# Editing a minibinder against a Bdellovibrio protein

The target is a putative inosine-5'-monophosphate dehydrogenase protein from Bdellovibrio bacteriovorus, or possibly one domain of it.

Target sequence: MKVKDVMHERAEYINRDRTVREAAEMMARGDYGCLPIEENDRMIGMITDRDITLRVVAKGLDPNVTKVSECMSKGIEYCFEEDNLLDVGEMMASQKIRRMPVINDKKRLVGMLSLGDIASKARDQSLSHEILSHVSH

Starting binder, 82 residues: MRLKINRELLKKLEKGKLYRISVYDKDPDDPDDFLVRQIVRVLGVDDEYAYLNRNIEDELDRELARYLAEAFNGEKSVEVEP

Backbone model:
Amino acid sequence: MKVKDVMHERAEYINRDRTVREAAEMMARGDYGCLPIEENDRMIGMITDRDITLRVVAKGLDPNVTKVSECMSKGIEYCFEEDNLLDVGEMMASQKIRRMPVINDKKRLVGMLSLGDIASKARDQSLSHEILSHVSH
Amino acid sequence: MRLKINRELLKKLEKGKLYRISVYDKDPDDPDDFLVRQIVRVLGVDDEYAYLNRNIEDELDRELARYLAEAFNGEKSVEVEP
Repeated sequence: MKVKDVMHERAEYINRDRTVREAAEMMARGDYGCLPIEENDRMIGMITDRDITLRVVAKGLDPNVTKVSECMSKGIEYCFEEDNLLDVGEMMASQKIRRMPVINDKKRLVGMLSLGDIASKARDQSLSHEILSHVSH
Repeated sequence: MRLKINRELLKKLEKGKLYRISVYDKDPDDPDDFLVRQIVRVLGVDDEYAYLNRNIEDELDRELARYLAEAFNGEKSVEVEP
């Protein structure tokens, strides 16, 4: 089973020139804490709710004018659509990564994988106990 | 893409497995302050190189390769986690 078999095929992402406020609104509406940042449909970075707190709010910057590209995460975490699902799910659970951008071999965003999607699929298809035990914690 | 990394880390890598690779400044002020962190699949390992699911012609993959080379040269430090 591969990441592409479970992933949400419409990745939510934000262009590098959009504001931090727009990113925060997307996170609030979607109830998630991270967004891929793109330029020409290619992933160039990430922004998280922690980045917004530490790089914008704590520094007194105005989220209505500060661009997401100015506050990107230092780390870039993603997986490939052809990756083994259990391997990726186990990594996500152990590292406490709730959502991960999914790209193709040309680094274009093709989806988003969440631990919730993996857990939901596991209940429907009796996936390995190993993944379920990591997610349930 | 093949990368020359620390010999002790090479011994820990297994073909076909995913690893989270983090590269840090040699003396970081904040232990959470990494320069790059990516999840990669090891395609193979020999006595000197790890072979990763990365393409040197891609900008993000070149950035990872550059940081790993700096870590190999002792200019940065690296952490590899299964």

In the starting model, a binder strand lies along a target loop, with binder R37 hydrogen-bonded to target I76, backbone to backbone. Binder L18 and I39 cover a hydrophobic patch formed by target V88, M91 and M100. Nearby, binder R20 and R41 form salt bridges with target E77 and D87, respectively.

All structures and binding effects here are computed estimates that experiments would need to confirm. Each mutant is built from, and compared with, the best design so far, called the reference.

## 1. Positions 32 and 34

Problem: Are D to A at position 32 and F to V at position 34 worth making?

Solution: Not for binding; little change is expected, so the reference stays. Binder F34 rests against target G75, while the smaller valine only grazes target K74 and G75. Loop position 32 trades one faint contact, target R50, for another, R55.

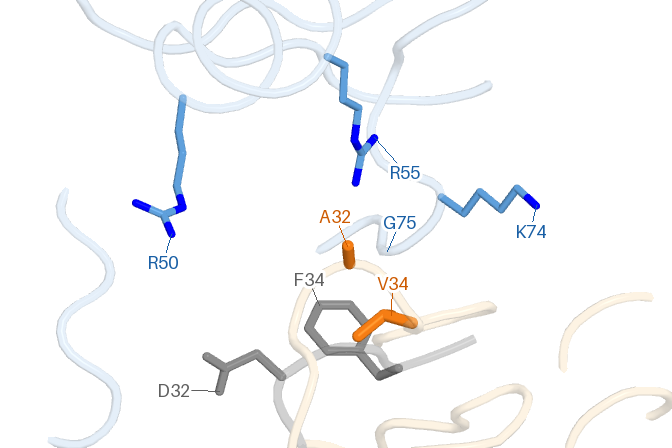
F to V at position 34 and D to A at position 32, with old side chains gray, new ones orange, and target R50, R55, K74 and G75 blue. Each close-up shows one of several predicted models, with close polar atoms joined by dashes; only those that persist from model to model count as bonds in the text.

## 2. Positions 3 and 38

Problem: Do L to I at position 3 and Q to R at position 38 make a better binder?

Solution: Yes, by prediction, and this mutant becomes the reference. Binder Q38 hydrogen-bonds to target Y78, whereas the longer arginine lies against target I76. Binder L18, I39 and P82 also gain contacts with target M91, E77 and Q95, respectively. Position 3 has no lasting target contact, but its contribution cannot be separated out.

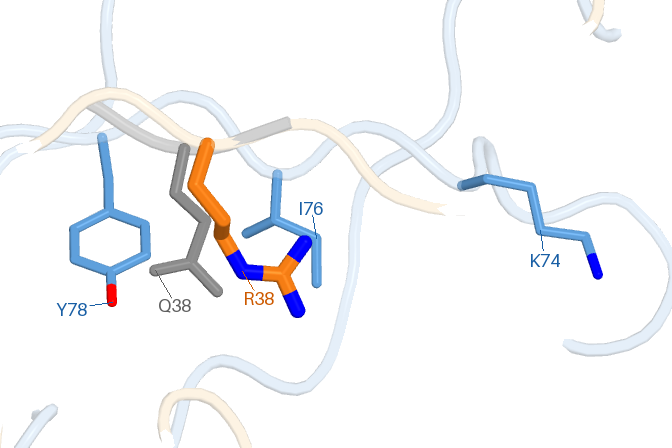
Q to R at position 38, with target K74, I76 and Y78.

## 3. Positions 60 and 79

Problem: The claim is that L to F at position 60 with E to I at position 79 beats the reference. Agree or disagree?

Solution: Disagree; predicted binding is worse. On the binder's helix, phenylalanine keeps leucine's contact with target I76 and adds M43, but binder L18 loses target M91 and binder I39 loses target E77. The ring may disturb the wider fit, although position 79, off the interface, could also matter.

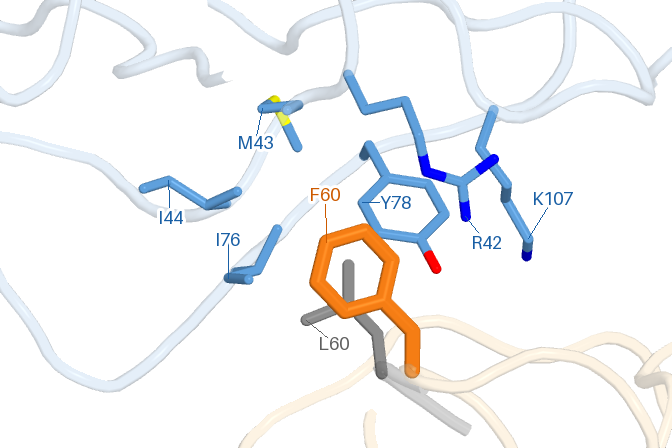
L to F at position 60, with target M43, I44 and I76.

## 4. Positions 39 and 54

Problem: Suppose I to V at position 39 and R to I at position 54 are introduced. What happens to binding?

Solution: It probably weakens greatly, and no reliable bound arrangement emerges. In the reference, binder I39 nestles against target E77, M91 and M100, while binder R54 skims target Y78 and F80. Trimming a well-packed side chain is a plausible cause, though either edit could be responsible.

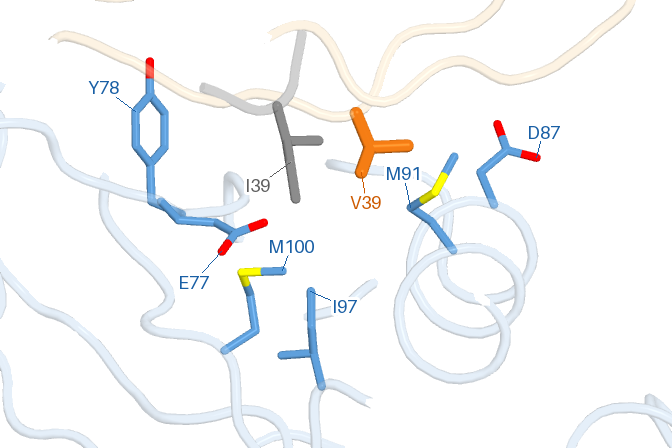
I to V at position 39, with target E77, M91 and M100.

## 5. Positions 28 and 81

Problem: What is the binding outcome of P to S at position 28 and E to T at position 81?

Solution: A predicted improvement, and both edits carry forward. Binder E81 only brushes target M91 and Q95, while threonine hydrogen-bonds to that glutamine. Threonine also suits strands like this one, which may help. Position 28 makes no steady target contact, though an indirect effect remains possible.

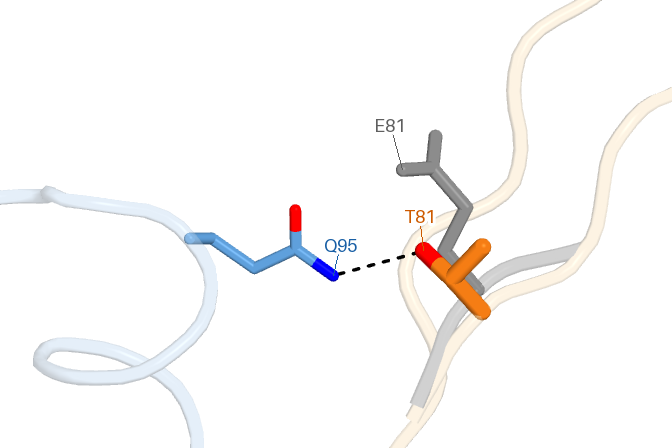
E to T at position 81, with target Q95.

## 6. Positions 20 and 39

Problem: Are R to I at position 20 and I to R at position 39 worth a try?

Solution: Probably not; binding is predicted to fall sharply, and the binder's placement becomes uncertain. Isoleucine cannot reproduce binder R20's salt bridge to target E77 or its hydrogen bond to target Q95. Arginine, meanwhile, puts a charge where binder I39 meets target M91. Both edits look chemically mismatched.

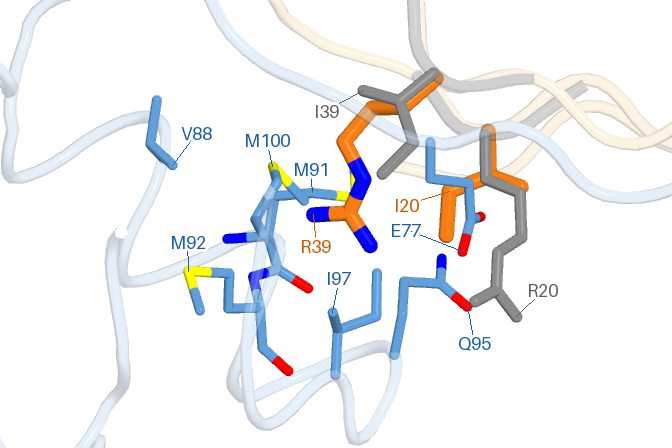
I to R at position 39 and R to I at position 20, overlaid on the reference pose, with target E77, M91 and Q95.

## 7. Positions 39 and 53

Problem: Do I to V at position 39 and N to Y at position 53 improve the binder?

Solution: No, the prediction is far worse. Valine retains target E77 and M91 and adds M100, and tyrosine sits more fully against target F80 than asparagine does, so the contacts don't explain the drop. Both mutants with binder V39 fare badly, which casts suspicion on valine without isolating it.

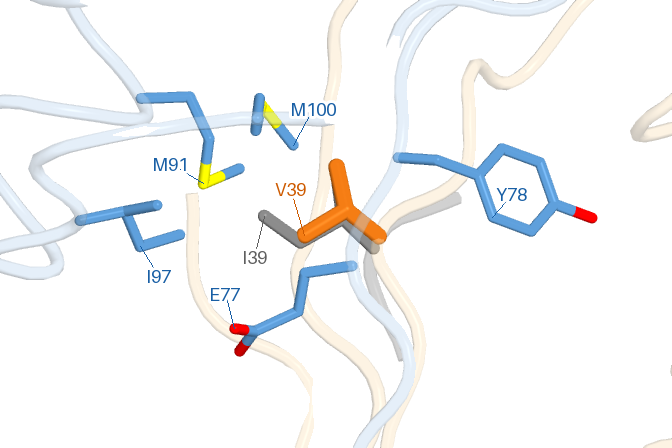
I to V at position 39, with target E77, Y78, M91 and M100.

## 8. Positions 37 and 41

Problem: The claim is that R to A at position 37 with R to D at position 41 improves binding. Agree or disagree?

Solution: Disagree; computed binding is far worse, with no dependable pose. Binder R41 pairs with target D83 and D87, which would probably repel an aspartate. Alanine could keep binder R37's backbone bonds to target K74 and I76, but lacks the long side chain that lies against target E77.

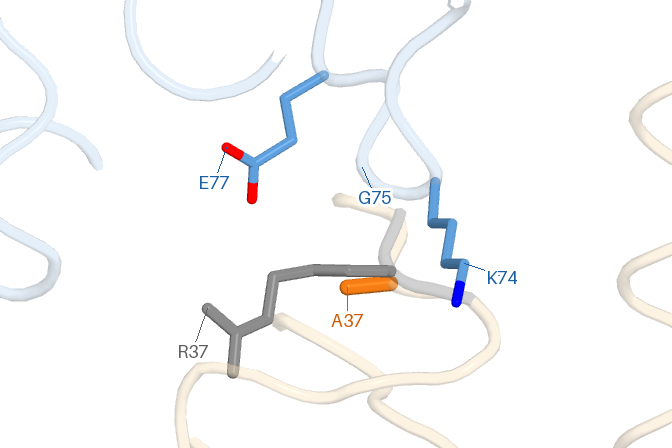
R to A at position 37, overlaid on the reference pose, with target K74, G75 and E77.

## 9. Positions 18 and 54

Problem: Suppose the binder takes L to F at position 18 and R to A at position 54. What follows?

Solution: Binding is expected to weaken greatly. Phenylalanine keeps leucine's contacts with target D87, V88 and M91 and adds D83, but binder R41 loses its salt bridge to target D87, perhaps through crowding. Alanine also gives up binder R54's contact with target Y78.

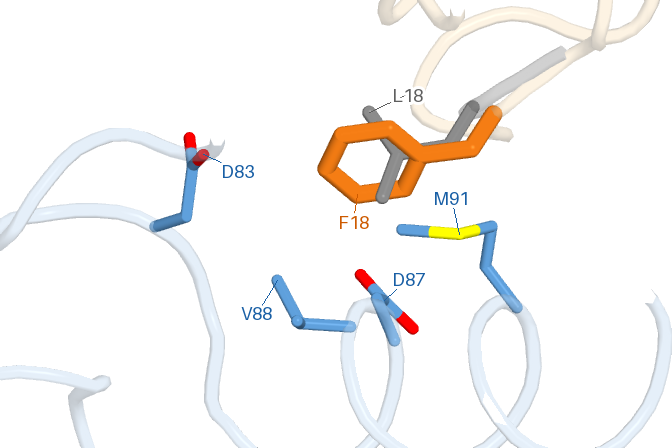
L to F at position 18, with target D83, D87, V88 and M91.

## 10. Positions 36 and 49

Problem: What is the binding outcome of V to A at position 36 and Y to G at position 49?

Solution: A computed improvement, making this the new reference. Position 36 grazes target K74 before and after, and position 49 has no stable target contact in either form. The contacts leave this gain unexplained.

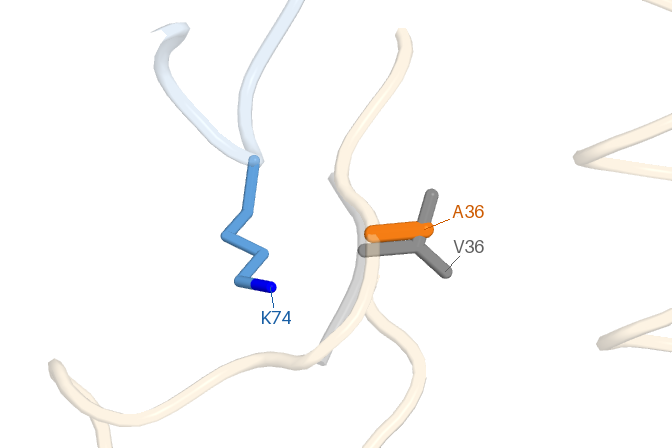
V to A at position 36, with target K74.

## 11. Positions 18 and 61

Problem: Are L to M at position 18 and D to Q at position 61 worthwhile?

Solution: Probably not; a large loss of binding is predicted. Methionine loses leucine's contact with target V88, while position 61 moves its light touch from target Y78 to F80. The binder also shifts: its R37 loses the backbone bond to target I76, and its F34 gains one to target G75. Leucine's branched shape may help seat the binder.

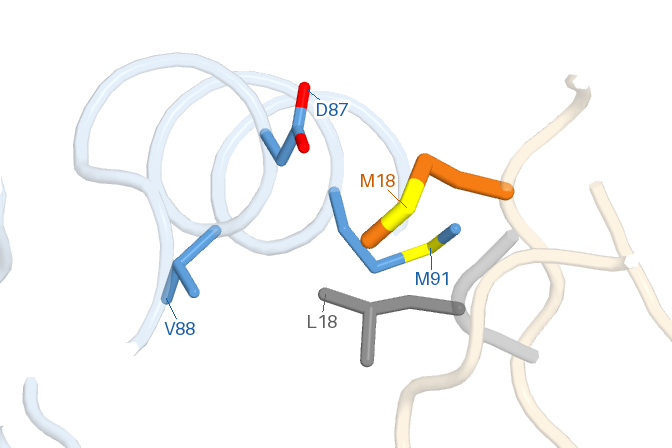
L to M at position 18, with target D87, V88 and M91.

## 12. Positions 38 and 60

Problem: Do R to F at position 38 and L to F at position 60 make a better binder?

Solution: No, a worse one, as modelled. Binder F38 rests on target G75, giving up arginine's hydrogen bond to the target K74 backbone. Binder F60 keeps target I44 and adds R42. Both positions lose target I76, suggesting that rigid rings fit poorly around it.

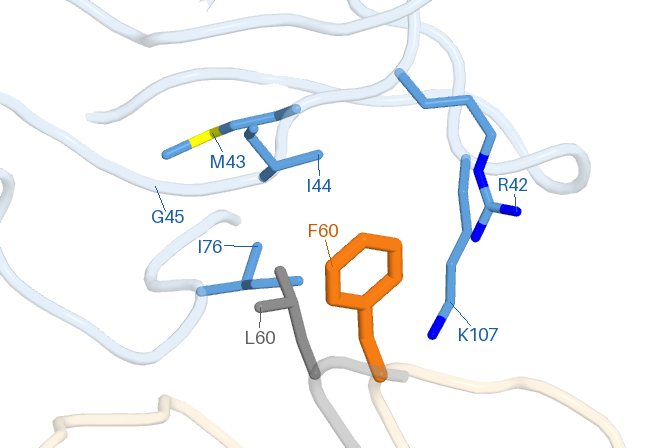
L to F at position 60, with target R42, I44 and I76.

## 13. Positions 18 and 37

Problem: The claim is that L to Y at position 18 with R to Y at position 37 outperforms the reference. Agree or disagree?

Solution: Disagree; it is predicted to bind far worse. Binder Y37 preserves the backbone pairing and even adds a hydrogen bond to target E77. However, binder Y18 loses target V88, and binder R41 loses its salt bridge to target D83. As in mutant 9, a ring at position 18 may unsettle that arginine.

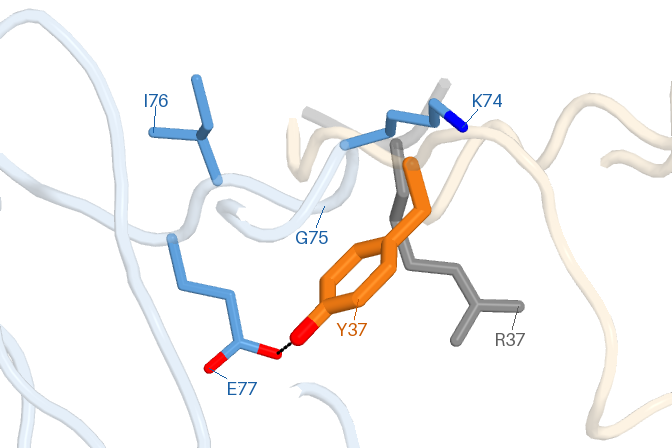
R to Y at position 37, with target K74, G75, I76 and E77.

## 14. Positions 32 and 34

Problem: Suppose D to E at position 32 and F to L at position 34 are introduced. How does binding respond?

Solution: Little change is predicted, and the reference stands. Leucine keeps target K74 but loses G75, and glutamate drops aspartate's faint contact with target R50. As in mutant 1, this binder loop seems to manage without its aromatic ring.

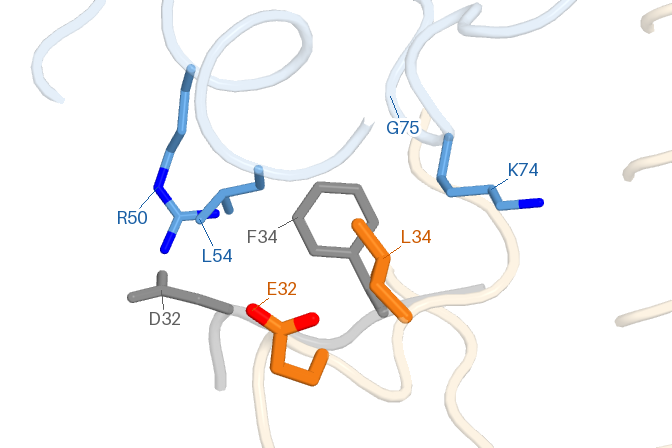
F to L at position 34 and D to E at position 32, with target R50, K74 and G75.

## 15. Positions 34 and 35

Problem: What is the binding outcome of F to W at position 34 and L to Y at position 35?

Solution: A large predicted reduction, with no trustworthy model of the complex. In the reference, binder F34 lies against target K74 and G75, and binder L35 just reaches that lysine. Enlarging both may obstruct the neighboring backbone pairing.

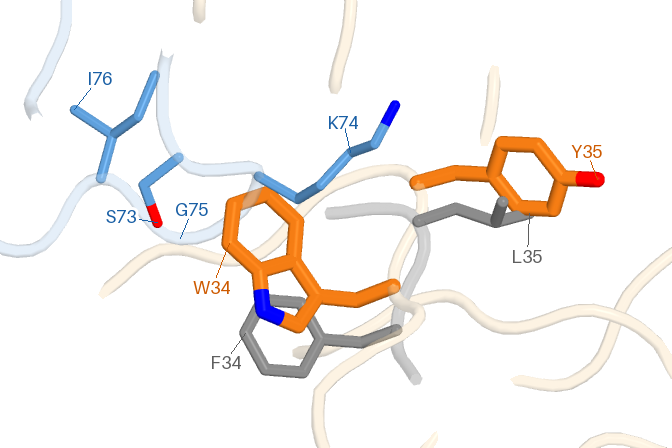
F to W at position 34 and L to Y at position 35, overlaid on the reference pose, with target S73, K74, G75 and I76.

## 16. Positions 41 and 82

Problem: Are R to K at position 41 and P to L at position 82 worth making?

Solution: Probably not; binding is predicted to fall. Lysine keeps the salt bridge to target D83 but loses D87, perhaps because it lacks arginine's broad, forked tip. Leucine keeps proline's backbone hydrogen bond to target Q95 but loses the one to S94. Either loss could matter.

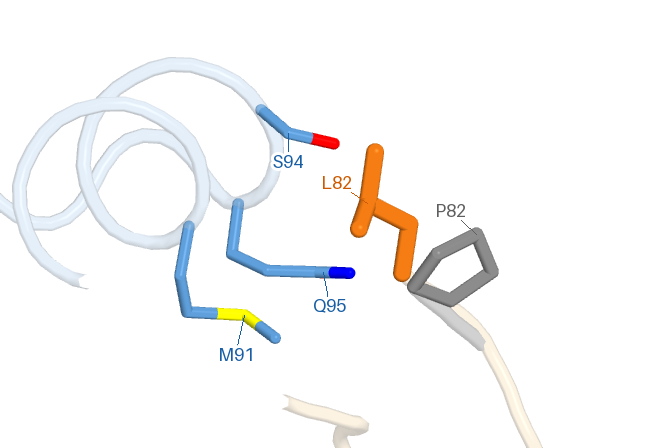
P to L at position 82, with target M91, S94 and Q95.

## What this target wants

The best design is mutant 10, which also carries the edits of mutants 2 and 5. It is predicted to bind far better than the start, with a confidently modelled interface.

Final sequence: MRIKINRELLKKLEKGKLYRISVYDKDSDDPDDFLARRIVRVLGVDDEGAYLNRNIEDELDRELARYLAEAFNGEKSVEVTP

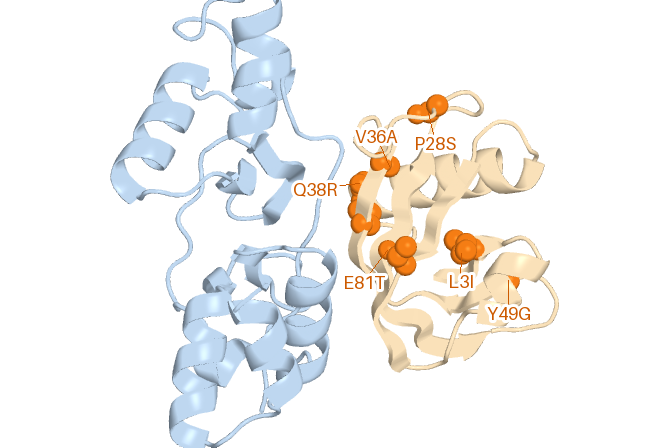
The final complex, with the target pale blue, the binder pale orange, and side chains that differ from the start as orange spheres.

Because the edits come in pairs, preferences at single positions are inferences. The predictions favor a binder strand paired through position 37 with the backbone of target K74 and I76. Around it, they favor branched hydrophobic side chains: binder L18 against target V88 and M91, binder I39 against target M91, and binder L60 against target I44 and I76.

For polar contacts, they favor arginine at binder position 20 for target E77, at 41 for target D83 and D87, and at 38 for the target K74 backbone. Binder T81 and the backbone of P82 add hydrogen bonds around target Q95.

Binder positions 32 and 34 tolerate modest changes. The predictions argue against larger rings at 34 and 35 together, aromatics or methionine at 18, phenylalanine at 38 or 60, valine or arginine at 39, and giving up the arginines that face the target's acidic residues.